Target, the UPF0102 protein J6I62_03425 from Bacillota (possibly one domain of it): MAKKKLGRDGESVAASFLKEKGYIILERNFAYRRGEIDIIAKLGKTLHFVEVKTRKSTLYGTPAMTVTTLKQQKIFNTAAYYLQKNGILNSPCSFDVIELFKFPDGRFAVNHIENAFEG

Starting binder, a 125-residue nanobody: QVQLVESGGGSVQAGGSLRLSCAASGRTFSLADMAWFRQAPGKERENVAVIVSSNLRTYYAESVKGRFTISRDNAKNTVYLQMNSLKPEDTAVYYCAALLIVGETPEVTILEFYWGQGTQVTVSS

Predicted complex (target, then binder):
């Protein structure tokens, strides 16, 4: 099987980063209707709904990409479905962005922005 | 964990110089790649300079090459940015950043950004 696409390679890196920080990965690429959440993870009592954005970098460069209002709405709807489907009533939720910078030498640098947007 | 504190910002006329300092505490400074970023009002944060921990190689954004110099003093846990020939376009909040290894696999090394609070640099015409 061919290697994952660049964006999906970045998703696996983000999942590994979260595991190293003590998160439990619950879902990847969880979809509902026209929305998708890249990673659903748990740390303590809090559920983290994570959008992963990957960029190439020739120098430790940014720009940080914002999540559009339309994309935020799709994420909110998909998260609500996940909570309903799994009978989750009382867990705190966080909507996170993970920015990944892929360097030419193959290293990835991670910037994890917890609570990047609110519904 | 890692705390980064920038200093040395201020106001200067075009053509002038400033030296920024970033003092690091916490986890081992000597293992971290160190960088300076800047963010002008209404613009995205951009990388200005990097100094690699393992071989001390330096990298610069094209817009500052020849004018800015990054250096580090591991004995003092401090990284510096010497900024010469300053232009109004250099006006920004300057952030120190550290990159430390979080995990490695045979296929990939994963680093995490740690950020300072920023220091304002203002260059007037």
């Amino acid at each position: 099987m061919a290697k994952k696409k660049l964006g999906r390679d970045g998703e696996s890196v983000a999942a590994s980063f979260l595991k190293e920080k003590g998160y439990i990965i619950l879902e990847r690429n969880f979809a509902y209707r026209r929305g998708e959440i890249d990673i659903i993870a748990k740390l303590g009592k809090t559920l983290h709904f994570v959008e992963v954005k990957t960029r190439k970098s020739t120098l430790y460069g940014t720009p940080a990409m914002t999540v559009t209002t339309l994309k935020q709405q799709k994420i909110f709807n998909t998260a609500a479905y996940y909570l309903q489907k799994n009978g989750i009533l009382n867990s705190p939720c966080s909507f996170d962005v993970i920015e990944l910078f892929k360097f030419p030498d193959g290293r990835f640098a991670v910037n994890h922005i917890e609570n990047a947007f609110e519904g | 964990q890692v705390q980064l504190v920038e200093s040395g910002g201020g106001s200067v006329q075009a053509g002038g110089s400033l030296r920024l300092s970033c003092a690091a505490s916490g986890r081992t400074f000597s293992l971290a790649d160190m960088a300076w970023f800047r963010q002008a009002p209404g613009k995205e944060r951009e990388n200005v300079a990097v100094i690699v921990s393992s071989n001390l190689r330096t990298y610069y954004a094209e817009s500052v090459k020849g004018r800015f110099t990054i250096s580090r003093d591991n004995a003092k846990n401090t990284v510096y940015l010497q900024m010469n020939s300053l232009k109004p376009e250099d006006t920004a909040v300057y952030y120190c950043a550290a990159l430390l290894i979080v995990g490695e696999t045979p296929e990939v090394t994963i680093l995490e950004f740690y950020w300072g609070q920023g220091t304002q640099v203002t260059v007037s015409s």

The site comprised a target helix bearing Val13, Phe17, Glu20 and Lys21, a strand running from Arg107 to Asn111, and a loop containing Leu59 and Tyr60. The nanobody's CDR3 paired with the strand through backbone hydrogen bonds and laid side chains against the helix, while framework and CDR2 residues met the loop. Residues are numbered sequentially along each chain, not by an antibody scheme. All structures and binding effects were computed from modelled interfaces rather than measured.

Binding with G103L was predicted to improve over the starting design. In CDR3, Gly103 had only grazed Glu20 of the target helix, and Leu103 made similarly marginal contact with Glu20 and Ser16. Leucine offers more nonpolar surface and restricts the backbone more than glycine, but contacts this light did not explain the gain. The variant became the current lead.

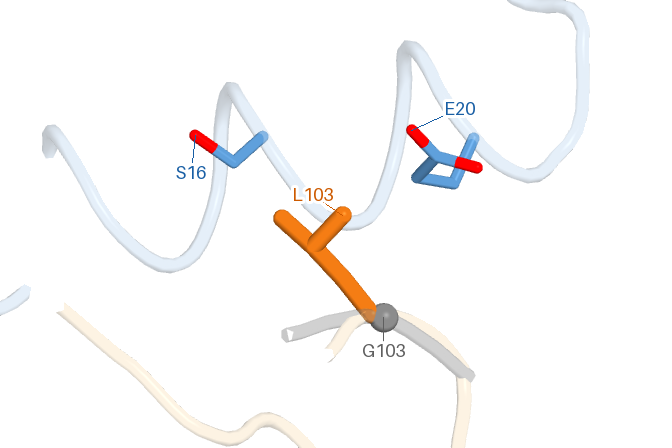
G103L beside target Ser16 and Glu20, with the old side chain in gray, the new one in orange and target residues in blue. Only one of the repeated predictions is pictured each time, with dashes for its possible hydrogen bonds; the text follows the consensus of the predictions, so the two can differ.

L103I and I110D, applied together, yielded a far looser predicted binder than the current lead. No reliable pose emerged, so the new contacts were unknown. Binder Leu103 had been peripheral, whereas Ile110, also in CDR3, had rested on target Val13 and Phe17. Placing a carboxylate against that hydrophobic patch was the likelier cause, although the two substitutions were not separated.

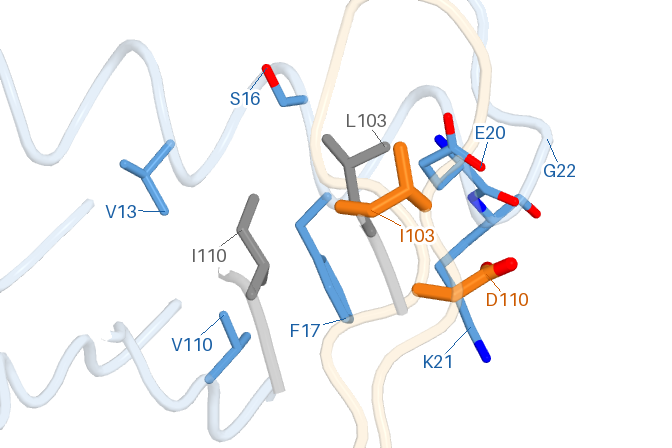
I110D and L103I laid onto the earlier design's pose, near target Val13, Phe17 and Glu20.

L99S was classified as strongly affinity-reducing in the prediction. In the current lead, CDR3 Leu99 lay against the ring of target Phe103. Ser99 instead touched and hydrogen-bonded to target Tyr60, while binder Phe113 gained contact with Tyr60 and lost target Asn111. The new hydrogen bond apparently did not compensate for removing a nonpolar side chain from an aromatic surface.

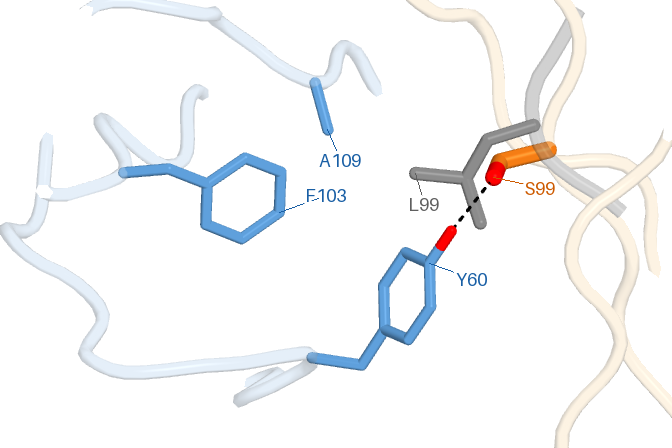
L99S with target Tyr60, Phe103 and Ala109.

The binder with I101V and F113I was a stronger predicted hit than the current lead. Neither isoleucine nor valine at CDR3 position 101 contacted the target consistently. Ile113 retained the contacts of Phe113 with target Phe101 and Ala109 and its backbone hydrogen bond to target Val110, but its packing moved from Asn111 to Val110.

The pose also shifted: framework Phe37 reached target Phe101, framework Glu44 formed a salt bridge with target Arg55, and binder Tyr59 left target Leu59. A smaller, β-branched residue may have suited the strand pairing and let the framework settle differently, but neither substitution was tested alone. Both were carried forward.

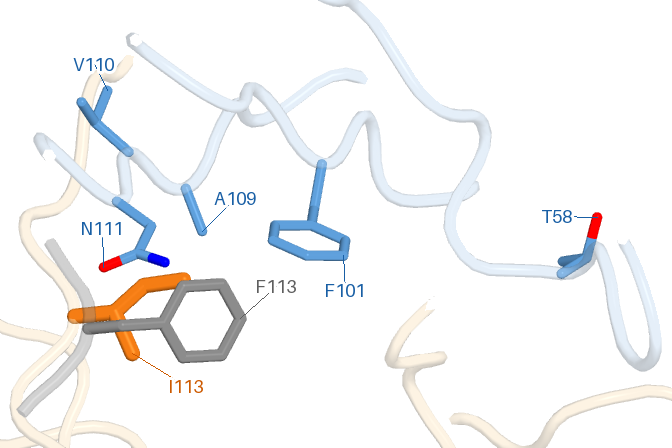
F113I with target Phe101, Ala109, Val110 and Asn111.

The variant carrying Y59K and I110V showed a large predicted loss of affinity. In CDR2, Tyr59 had contacted target Asp105, whereas Lys59 lay against target Leu59 and formed no salt bridge. Binder Val110, one carbon shorter than isoleucine, kept target Val13 but no longer reached Phe17. The pose moved, and framework contacts with target Phe101, Arg55 and Ala64 disappeared. Poorer coverage of the helix was a plausible contributor, though the lysine could also have been responsible.

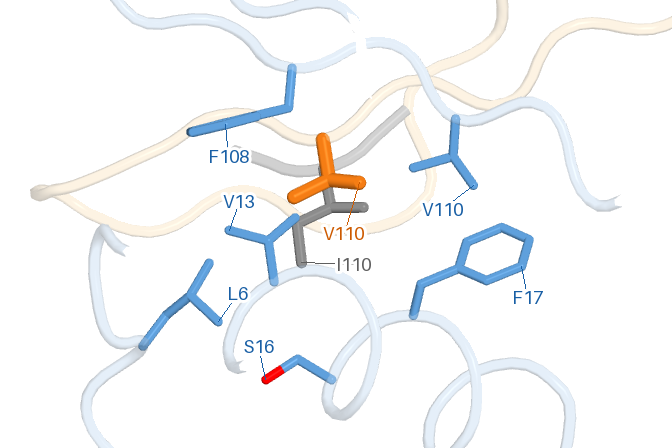
I110V with target Val13, Phe17 and neighboring residues.

Predicted binding with L103R and L111F worsened sharply. Binder Arg103 added a salt bridge to target Glu20. Within the paired CDR3 segment, Phe111 preserved the backbone hydrogen bonds of Leu111 to target Phe108 and Val110 and its contact with Ala109, and additionally touched Arg107. Elsewhere, binder Glu44 lost target Arg55 and binder Tyr59 regained target Leu59. The local contacts looked favorable and did not account for the decline.

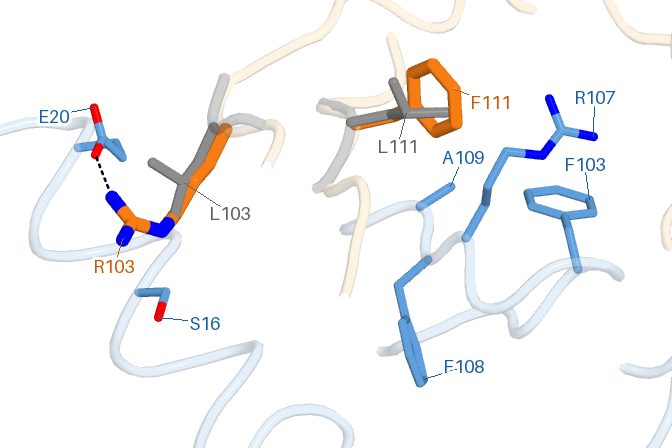
L111F and L103R near target Glu20, Arg107, Phe108 and Ala109.

Introducing D33T and I110F gave a much looser binder in the model. In CDR1, Asp33 had formed a salt bridge with target Arg107, which Thr33 reduced to a neutral hydrogen bond. Binder Phe110 still covered target Val13 and Phe17 and also reached target Val110, but the pose shifted and framework Glu44 lost its contacts with target Arg55, Pro63 and Met65. The missing charge, the bulk of the ring or both may have displaced the binder.

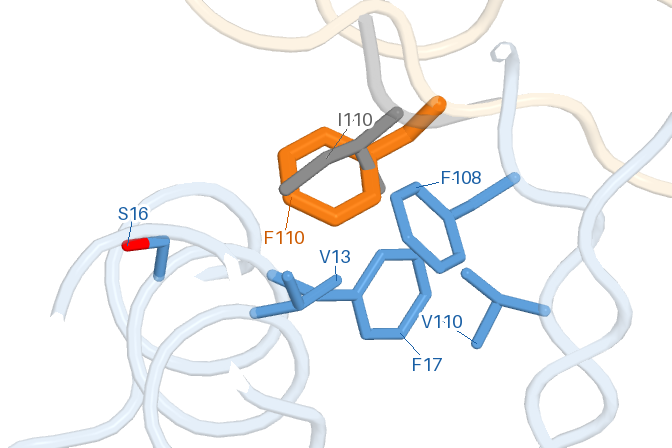
I110F with target Val13, Phe17 and Val110.

The combination of I110T and L111K was predicted to be strongly affinity-reducing. The variant could not be placed on the target with confidence. Threonine would bring a hydroxyl to the nonpolar patch of target Val13 and Phe17, and lysine would put a charge where leucine had covered target Ala109. Making two consecutive hydrophobic residues polar probably undermined the center of the CDR3 interface.

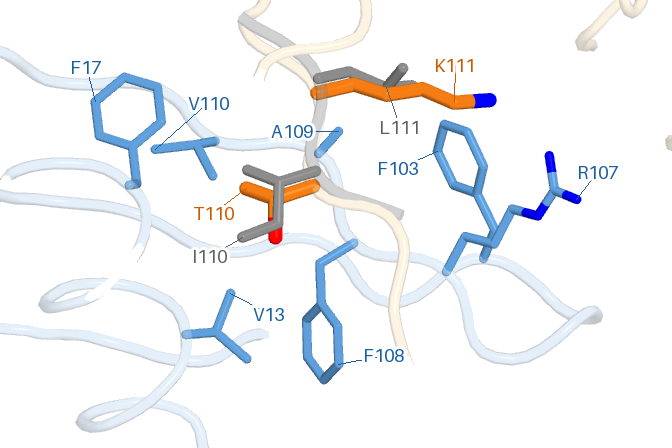
L111K and I110T near target Val13, Phe17, Arg107 and Ala109.

With L103V and L111P, the binder was a far weaker predicted hit than the current lead. Binder Val103 touched target Glu20, as leucine did in the lead. Pro111 kept the contact with target Ala109 and the backbone hydrogen bond to Val110, but lost the one to Phe108, consistent with proline having no amide hydrogen to donate. The pose shifted, and framework Glu44 separated from target Arg55 and Met65. Interrupted strand pairing was the most likely explanation.

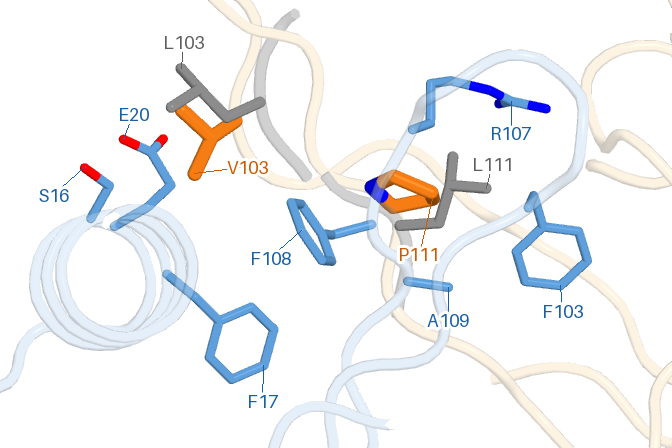
L111P and L103V near target Glu20, Phe108 and Ala109.

I110T paired with E112L led to a large drop in predicted affinity. Again, no dependable pose was obtained. In CDR3, Glu112 had lain against target Phe17 and formed a salt bridge with Lys21, an interaction leucine cannot make. Together with the polar replacement of binder Ile110, this altered two of the main contacts with the helix, and their shares of the loss could not be assigned.

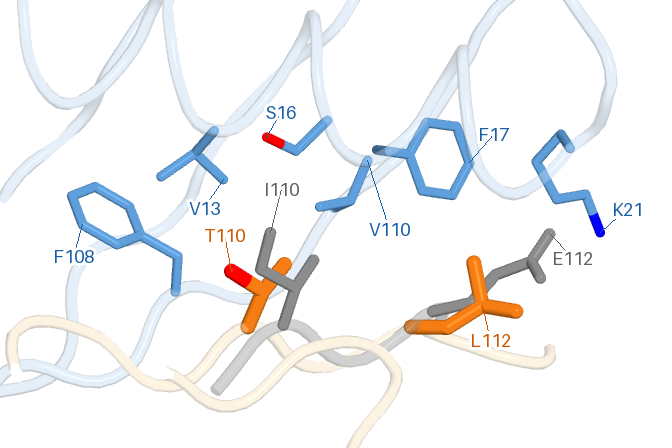
I110T and E112L near target Val13, Phe17 and Lys21.

Binding with S53R and V108I improved in the prediction. CDR2 position 53 made no persistent target contact as either serine or arginine. In CDR3, Val108 had touched target Arg8 and Phe108, whereas Ile108 kept Phe108 and exchanged Arg8 for Val13. Framework Glu44 lost its contact with target Pro63. The extra carbon may have extended the hydrophobic cluster around Val13, although an indirect effect of Arg53 was not excluded. This variant became the current lead.

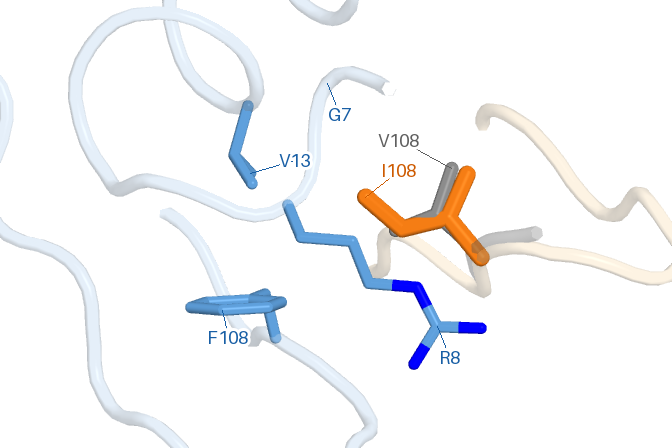
V108I with target Arg8, Val13 and Phe108.

Applied to this lead, L111K and Y114D yielded a looser predicted binder. Lys111 maintained both backbone pairings with the target strand, but lost the packing on target Ala109 and brought its positive charge close to Arg107, where repulsion would be expected. At the end of CDR3, Tyr114 had only brushed target Lys21, and Asp114 made no stable contact. A few added framework contacts did not rescue the variant. Because a pose survived with Lys111 here, Thr110 may have been the more disruptive partner in the earlier I110T and L111K variant, although the backgrounds differed.

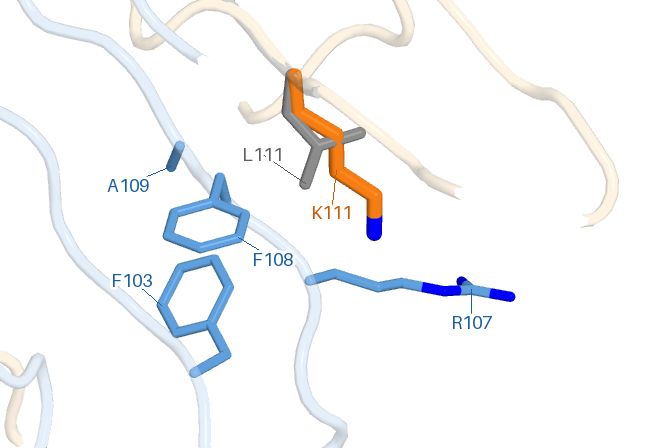
L111K with target Arg107, Phe108 and Ala109.

D33Q was classified as affinity-reducing by the model. Binder Gln33 still hydrogen-bonded to target Arg107, but the salt bridge made by Asp33 was gone, and no other contacts changed. As a single substitution, it suggested that this arginine was better served by a negative charge than by a longer, neutral hydrogen-bonding partner.

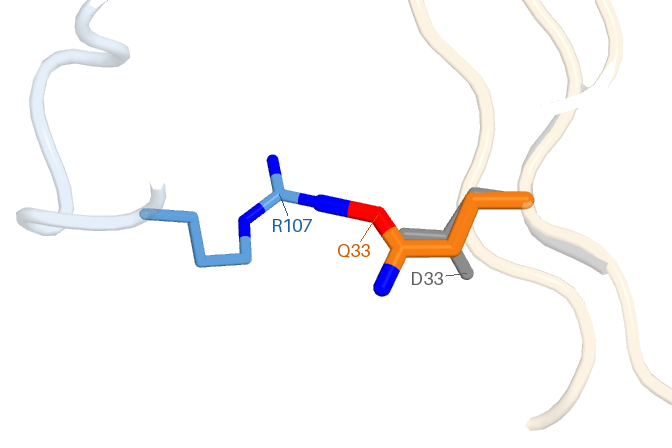
D33Q with target Arg107.

The binder bearing D33Y and V52Q was predicted to be a much weaker hit than the current lead. Tyr33 lay against target Phe103 and Arg107 and hydrogen-bonded to Asp105 and Arg107, but offered no charge. In CDR2, Gln52 lost the faint contact that Val52 had made with target Arg107. The pose changed, pulling framework Phe37 off target Phe101 and Glu44 off Ala64 and Met65. Richer local contacts thus did not appear to offset the loss of the salt bridge and the framework contacts.

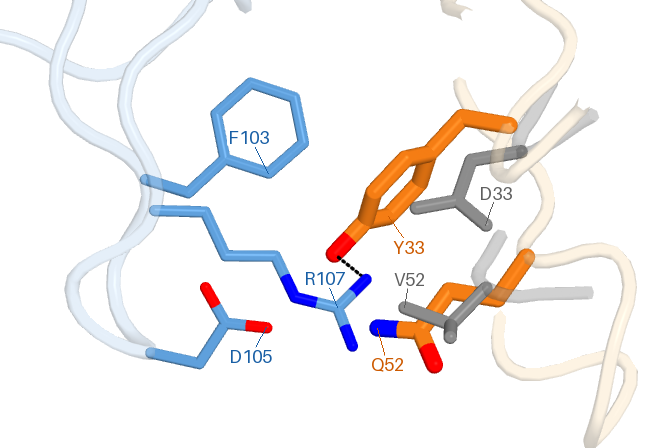
D33Y and V52Q with target Phe103, Asp105 and Arg107.

Variant D33L produced a large predicted loss of affinity. Binder Leu33 settled against target Phe103 and made no polar interaction with Arg107. The pose shifted, and framework Glu44 lost its hydrogen bond to the backbone of target Met65. The decline exceeded that with glutamine, suggesting that a hydrogen bond partly replaced the salt bridge whereas nonpolar packing did not.

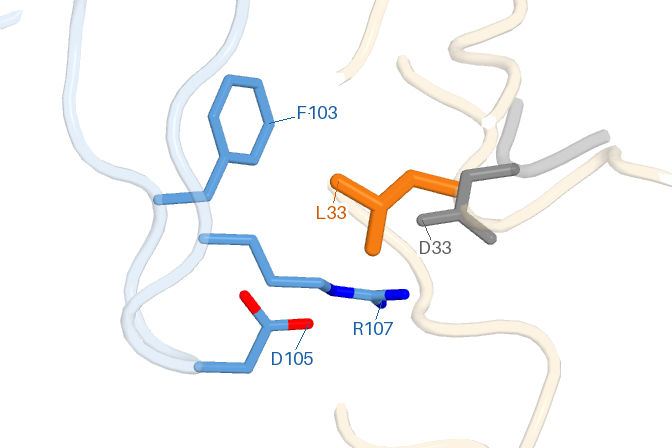
D33L with target Phe103, Asp105 and Arg107.

Binding with Y59F and V102F was predicted to worsen. Without its hydroxyl, binder residue 59 left target Pro104 and Asp105 for Leu59. In CDR3, Phe102 kept the contacts of Val102 with target Phe17 and Glu20 and added Lys21, but binder Ile110 lost its contact with Phe17. The larger ring may have competed with Ile110 for the helix, though the CDR2 change could also have contributed.

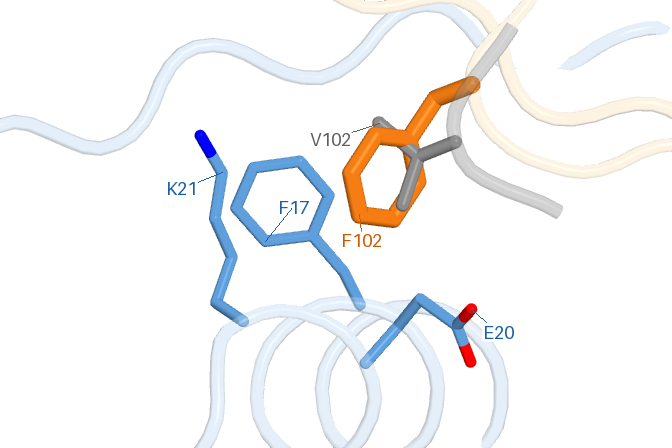
V102F with target Phe17, Glu20 and Lys21.

The best design overall was the lead obtained with S53R and V108I, which also carried I101V, G103L and F113I. It had a confidently modelled interface and was predicted to bind far better than the starting nanobody.

Final sequence: QVQLVESGGGSVQAGGSLRLSCAASGRTFSLADMAWFRQAPGKERENVAVIVRSNLRTYYAESVKGRFTISRDNAKNTVYLQMNSLKPEDTAVYYCAALLVVLETPEITILEIYWGQGTQVTVSS

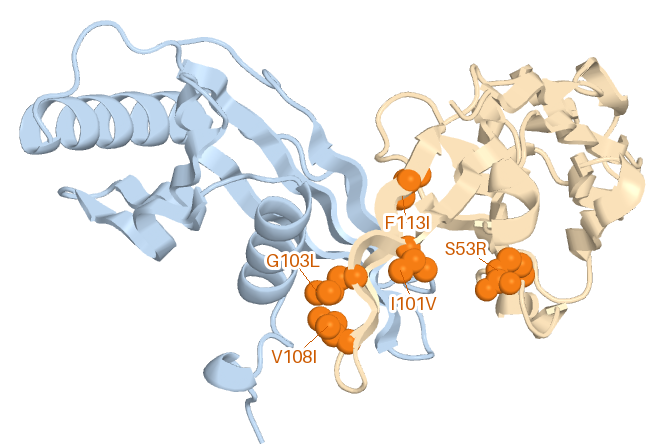
The whole final complex, with the target in pale blue, the binder in pale orange and side chains that differ from the start as orange spheres.

Overall, the predictions favored a CDR3 that paired with target Phe108 and Val110 through the backbones of binder residues 109, 111 and 113 and presented medium-sized aliphatic side chains. The preferred set had binder Ile108 and Ile110 at the patch of target Val13 and Phe17, Leu111 and Ile113 over target Ala109 and its neighbors, Leu99 against target Phe103, and Leu103 at the edge of the helix. Two acidic binder residues flanked this core, with Asp33 facing target Arg107 and Glu112 facing target Lys21. Single substitutions supported Asp33, Leu99 and Leu103 directly, while the other preferences rested on paired changes.

The predictions disfavored removing the charge at binder position 33, placing a small polar residue at 99, and replacing binder Tyr59. Variants with a polar, shorter or aromatic residue at 110, with lysine, proline or phenylalanine at 111, or with phenylalanine at 102 also fared worse. Added contacts alone were a poor guide to predicted affinity, particularly when they came at the expense of the Arg107 salt bridge, the strand pairing or the framework's hold on the target.